Q: The target is an archaeal UPF0033 domain-containing protein: MGGVELRTRIVRSPRRRIQPCSHVGIDVVDIRIDLTGHLCPIPVHETRRAMEAHSPGAVIEIFSDDPESLHDIPALCERRKAECKHELLENGIILFRIVIPHD

The starting design is a 93-residue minibinder: SERRLIRRYKRRFVRLFRKFLGDDLSDEEVEDIFDDLVDFMSEKSAEEQFDMAAALVLHYVSDAEKDKYKEKLKENRDKFIDFFEEFKKEYLQ

Structure prediction before any mutation:
Amino acid sequence: MGGVELRTRIVRSPRRRIQPCSHVGIDVVDIRIDLTGHLCPIPVHETRRAMEAHSPGAVIEIFSDDPESLHDIPALCERRKAECKHELLENGIILFRIVIPHD
Amino acid sequence: SERRLIRRYKRRFVRLFRKFLGDDLSDEEVEDIFDDLVDFMSEKSAEEQFDMAAALVLHYVSDAEKDKYKEKLKENRDKFIDFFEEFKKEYLQ
């Protein structure tokens, strides 16, 4: 990791998935950002920046392995009125799925 | 209004930053740091807000400059904490 442009890693997955439950309306992820390896406050800082860079209704996925993110990212989303769900993955990785609100 | 208060203190934060920490970060980067501090106004103390800002500054600067900025941050810690205390006093009324 040698440059300033590599502060966050972005992985996009436009593939639609079919879900048989009440989540049928949100099947696509507009952007995925890998923030693993960063400690507080970097994950929440970069999440805020990503949320501000995307249009209302966009779906953002954040990967973090910093335990502080379990508090900071949902709290950020609550203050910004963004829907936020999280899922614990292997190796201490946390996946956050955020939906940008309509103003 | 709250927006006017935030804008006034953001401008003051940029000036304080330039005076004591220099010009290596862009205005946008400095303002992004400030915006994070506003999001945590009620949840973090002024000291914790300084620690947050310091970590973000060190994240943005090159490894070669980190020791210089650590020294500048240490030397000016109380000035920034005083600034955050003043902002909190008006914001949380």
């Amino acid at each position: 990791m040698g440059g300033v442009e590599l502060r966050t890693r972005i992985v996009r997955s436009p593939r639609r998935r079919i879900q048989p439950c009440s989540h049928v309306g949100i099947d696509v992820v507009d952007i995925r950002i890998d923030l693993t390896g960063h400690l507080c406050p970097i994950p929440v800082h970069e999440t805020r920046r990503a949320m501000e860079a995307h249009s209302p209704g966009a779906v953002i996925e954040i990967f973090s392995d910093d335990p502080e993110s379990l508090h900071d990212i949902p709290a950020l989303c609550e203050r910004r009125k963004a829907e936020c769900k999280h899922e614990l993955l292997e190796n201490g990785i946390i996946l956050f799925r955020i939906v940008i609100p309509h103003d | 209004s709250e927006r006017r208060l935030i804008r006034r203190y953001k401008r003051r934060f940029v000036r304080l930053f330039r005076k004591f920490l220099g010009d290596d970060l862009s205005d946008e980067e400095v303002e992004d740091i400030f915006d994070d501090l506003v999001d945590f106004m009620s949840e973090k103390s002024a000291e914790e807000q300084f620690d947050m800002a310091a970590a973000l500054v060190l994240h943005y600067v090159s490894d070669a400059e980190k020791d210089k900025y650590k020294e500048k941050l240490k030397e000016n810690r109380d000035k920034f904490i005083d600034f955050f205390e003043e902002f909190k006093k008006e914001y949380l009324q």

Where do they meet?

A: At a mostly helical site, where the target's nonpolar P41, I42 and V44 adjoin H45 and charged residues including R48, R49, R79 and R80. Binder helices 2 and 3 supply most contacts. All structures and outcomes here come from a prediction model, not from measurement.

Q: What does D36W+A55I do?

A: Binder D36, on helix 2, hydrogen-bonds to target H45 and salt-bridges R48, while A55, on helix 3, rests on target P41. The variant is less likely to bind, by the model. It has no reliable placement; added bulk may be responsible, but neither swap is isolated.

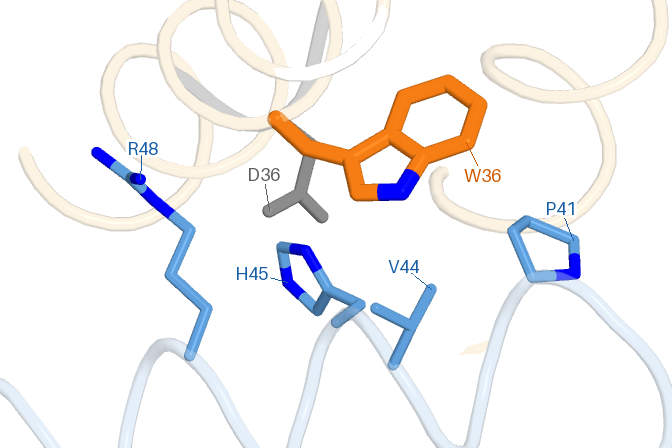
D36W, with the old side chain gray, the new one orange, and target P41, V44, H45 and R48 blue. Only one of the repeated predictions is pictured each time, with dashes for its possible hydrogen bonds; the text counts only contacts that most of the models share.

Q: And F40N+E43K?

A: F40, on binder helix 2, lies against target V44, D72 and R79, and the binder's loop residue E43 pairs with R79. The model rates binding less likely and finds no dependable pose. Lost packing or the reversed charge could explain it.

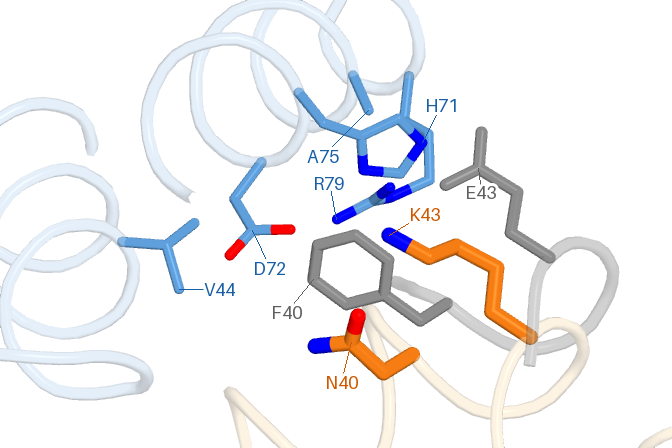
F40N+E43K near target V44, D72 and R79.

Q: What about F40P+Y60W?

A: Besides F40, this replaces Y60 on binder helix 3, which touches target R7 and hydrogen-bonds to H45. Binding is predicted to be less likely. The placement is uncertain; proline may disrupt the helix, and tryptophan lacks tyrosine's hydroxyl.

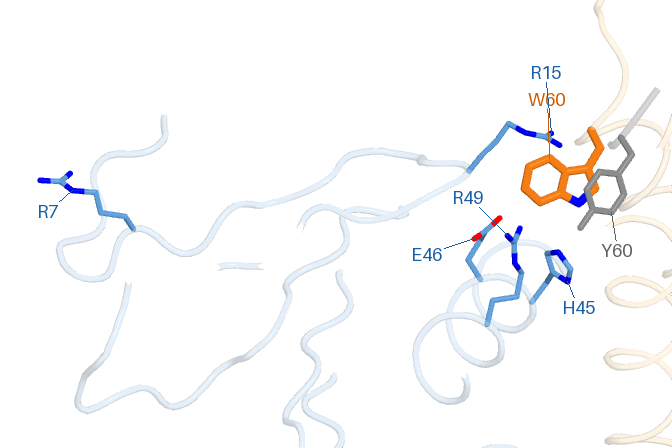
Y60W beside target R7 and H45.

Q: How does D32S fare?

A: D32, on binder helix 2, salt-bridges target R48 and R49 but lies near the acidic E52. By the model, this variant is more likely to bind, so it becomes the parent, the base for further swaps. Serine hydrogen-bonds to R48 and keeps a backbone bond there, probably holding the arginine without repelling E52.

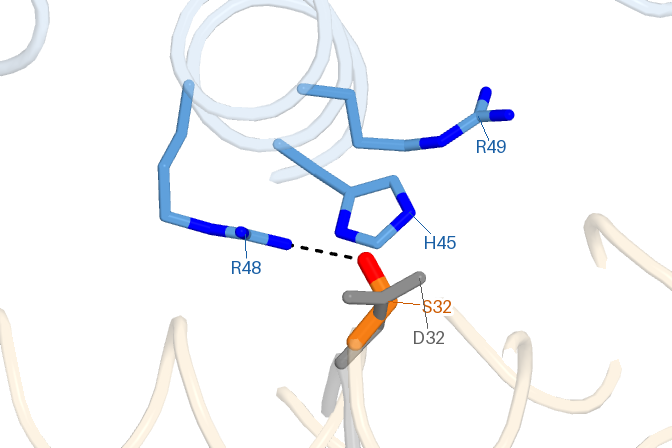
D32S with target H45, R48 and R49.

Q: What happens with D36V+L56R?

A: Binder D36 holds target H45 and R48, and L56, on helix 3, sits against target P41 and H45. Predicted binding becomes far less likely. No trustworthy pose emerges. Valine cannot make aspartate's polar bonds, and arginine brings charge to a largely nonpolar patch, so either may hurt.

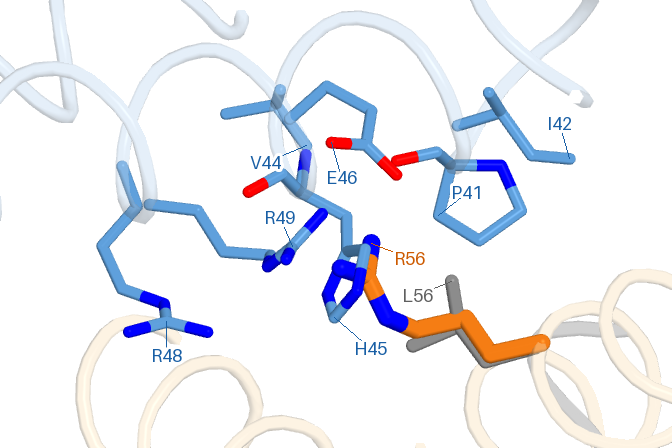
L56R laid onto the parent's pose, near target P41, I42 and H45.

Q: And L56F alone?

A: This changes only the leucine covering target P41 and H45. The model finds the variant far less likely to bind and cannot place it reliably. A rigid ring presumably fits less well than leucine.

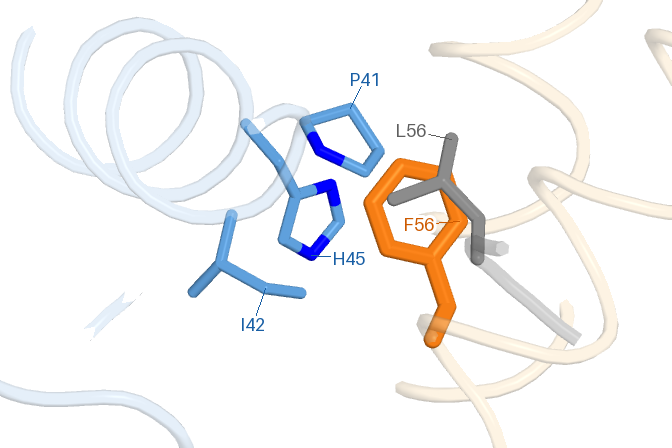
L56F with target P41, I42 and H45.

Q: What of A55W?

A: The binder's alanine touches target P41. With tryptophan, binding is less likely in the model. The ring still meets P41, so the contacts don't explain the drop.

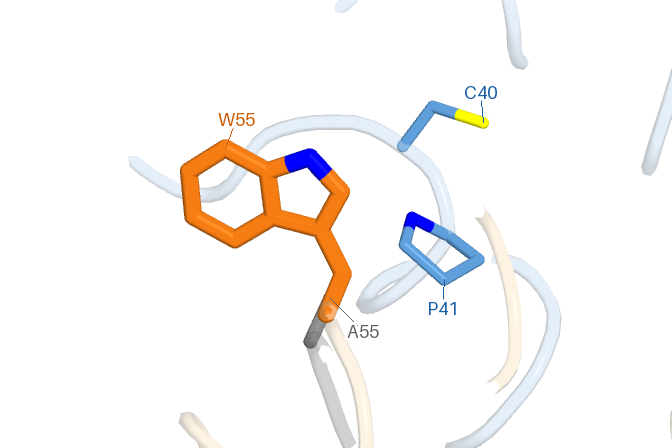
A55W beside target C40 and P41.

Q: What does H59Y do?

A: In the parent, H59 on helix 3 leans on target I42 and hydrogen-bonds to E46. The variant is predicted more likely to bind and becomes the parent. Tyrosine keeps both contacts and adds packing against target H38 and E46, while binder E29 regains a salt bridge to target R7. The larger ring probably covers this patch better.

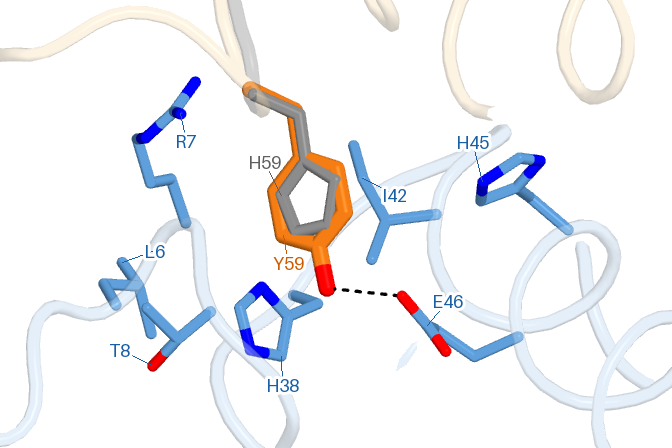
H59Y among target H38, I42 and E46.

Q: How about Y60D+V61Q?

A: Binder Y60 bonds to and rests on target H45, with a backbone bond to R7, which the binder's loop residue V61 grazes. Binding is far less likely, the model says. The pose shifts: D60 only brushes target R12, Q61 has no lasting partner, and the E29 bridge and Y59's packing on E46 go. Losing the H45 contact plausibly contributes.

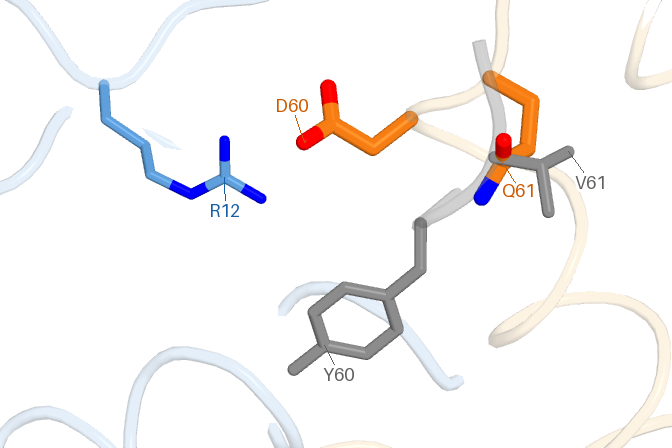
Y60D+V61Q near target R12, with the old binder laid onto the new pose.

Q: And Y60L?

A: This replaces just that tyrosine against target H45 and R7. The model makes this variant far less likely to bind. Leucine scarcely reaches H45 and the E29 bridge disappears, suggesting that nonpolar bulk cannot replace a hydrogen-bonding ring.

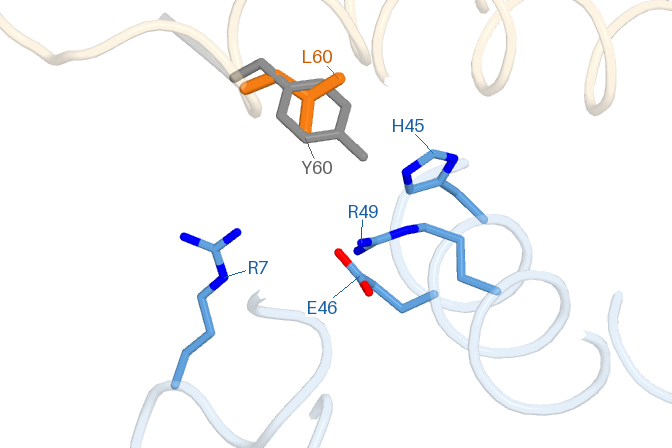
Y60L with target R7 and H45.

Q: What comes of D35R+D39Q?

A: On binder helix 2, D35 sits near target E52, while D39 salt-bridges target R80 and has a backbone bond to R79. Binding is computed to be less likely. R35 pairs with E52 but approaches the positive R48, and Q39 merely rests on target L76. The new pair may not repay the repulsion and the lost bridge.

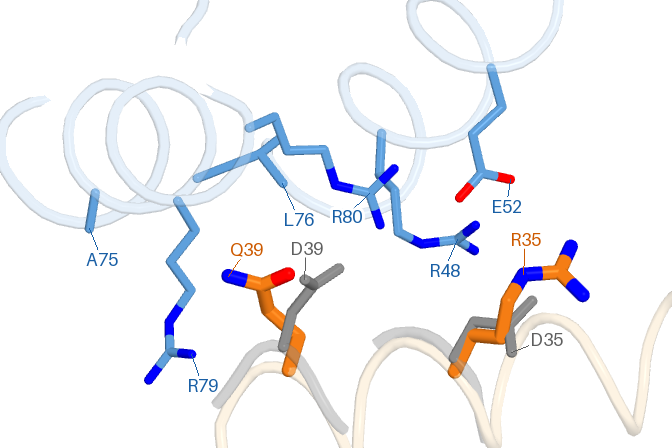
D35R+D39Q with target R48, E52, L76, R79 and R80.

Q: And S32K+D35S?

A: Binder S32 bonds to target R48, and D35 neighbors target E52. The variant is far less likely to bind, by the model. Its pose is unresolved; lysine may be repelled by the target's arginines, though the swaps cannot be separated.

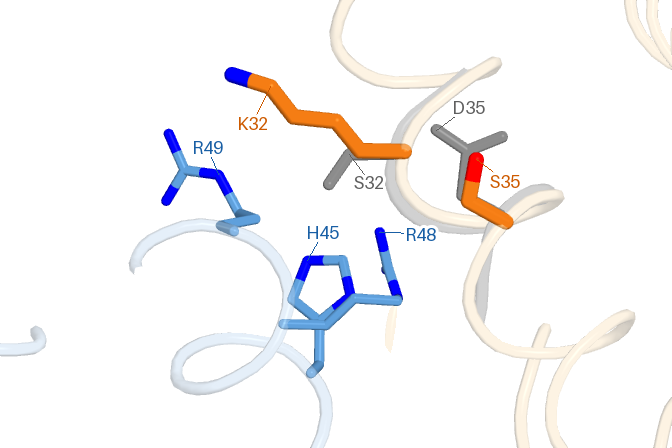
S32K+D35S near target H45, R48 and R49.

Q: How does I33V+E43K fare?

A: I33, on binder helix 2, grazes target H45, while E43 bonds to target H71 and salt-bridges R79. The prediction is that binding becomes far less likely. V33 has no steady contact, K43 keeps only H71, and the E29 bridge and the backbone bonds to target R79 and R7 vanish. Positive charge near R79 is a plausible cause.

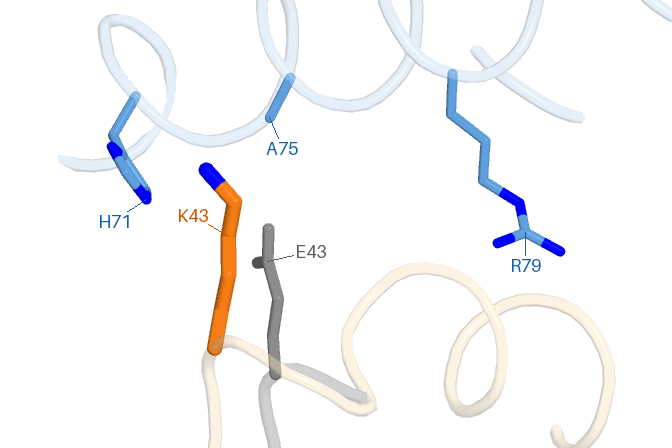
E43K beside target H71, A75 and R79.

Q: What about D36T+L56I?

A: Binder D36 bonds to target H45 and salt-bridges R48, and L56 covers target P41 and H45. The model judges this variant more likely to bind, and both swaps pass into the parent. T36 hydrogen-bonds to both H45 and R48, and I56 keeps leucine's partners. Elsewhere, binder D39 gains target L76, binder E43 nears target D72, and the bonds to target R7 are lost. Hydrogen bonds seem to suffice at 36, though neither swap earns sole credit.

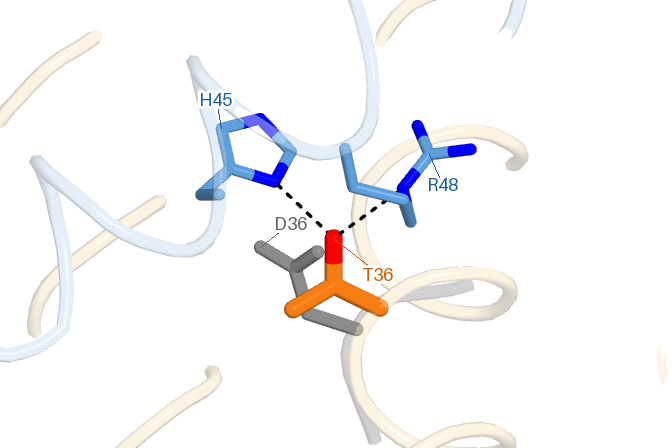
D36T with target H45 and R48.

Q: And I33M+Y60A?

A: Binder I33 brushes target H45, and Y60 hydrogen-bonds to it. Modelled binding is less likely. Methionine also just brushes H45, while alanine has no stable contact, which points to the missing tyrosine as a likely cost.

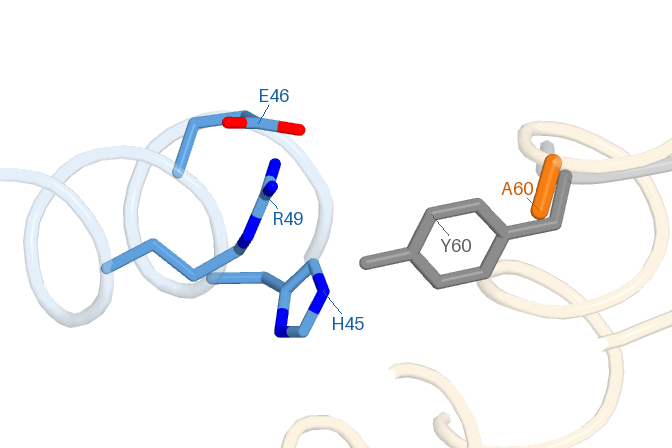
Y60A near target H45, E46 and R49.

Q: What does I56F do?

A: The parent's isoleucine lies against target P41 and H45. This variant is less likely to bind, according to the model. Phenylalanine keeps both and adds I42, so the contacts alone don't explain it; as with L56F, shape may matter.

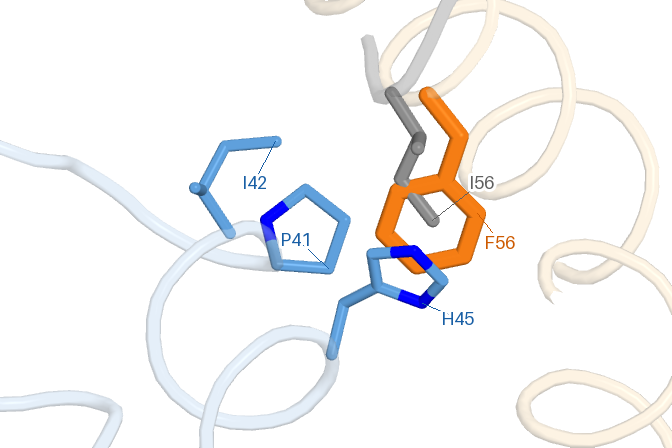
I56F against target P41, I42 and H45.

Q: How about E43V+I56L?

A: Binder E43 contacts target H71 and R79 but sits near the like-charged D72, and I56 meets target P41 and H45. Binding is more likely, by the model, and the variant becomes the parent. V43 has no steady contact, while the restored leucine also reaches I42. Target R79 now salt-bridges binder E2, hydrogen-bonds to binder Y91, and trades its backbone bond with D39 for packing. Relieved repulsion, these new partners or leucine's fit could each contribute.

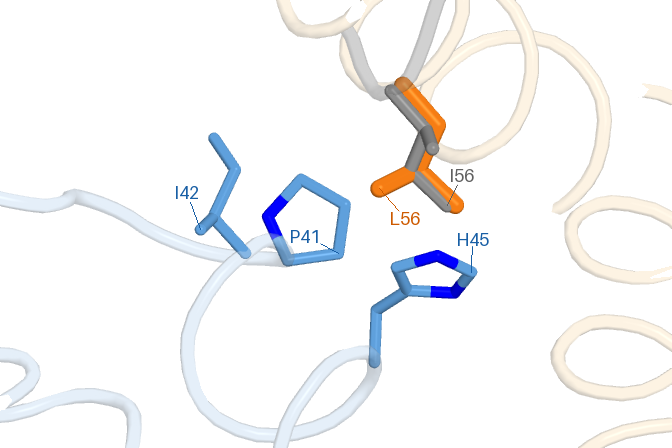
I56L against target P41, I42 and H45.

Q: Which design is best overall?

A: The one carrying D32S+D36T+E43V+H59Y: SERRLIRRYKRRFVRLFRKFLGDDLSDEEVESIFDTLVDFMSVKSAEEQFDMAAALVLYYVSDAEKDKYKEKLKENRDKFIDFFEEFKKEYLQ

By the model, it is far more likely to bind than the start, and its interface is confidently placed.

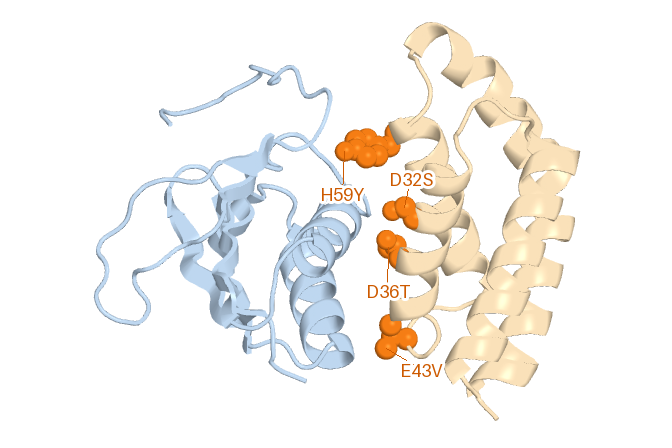
The final complex, with the target pale blue, the binder pale orange and side chains that differ from the start as orange spheres.

Q: What does this target want from a binder?

A: The predictions favor compact nonpolar side chains around target P41: binder M52, a small A55, and leucine or isoleucine at 56. They favor tyrosines at 59, for target I42 and E46, and at 60, for H45. Small hydroxyl residues at 32 and 36 suit target R48. The best design also keeps F40 against target V44 and D39 paired with R80, with a neutral residue at 43.

They disfavor large rings at 55 or 56 and replacing Y60. Less certainly, because those swaps come paired, they argue against nonpolar residues at 36 and positive charge at 32, 35, 43 or 56, facing this arginine-rich site.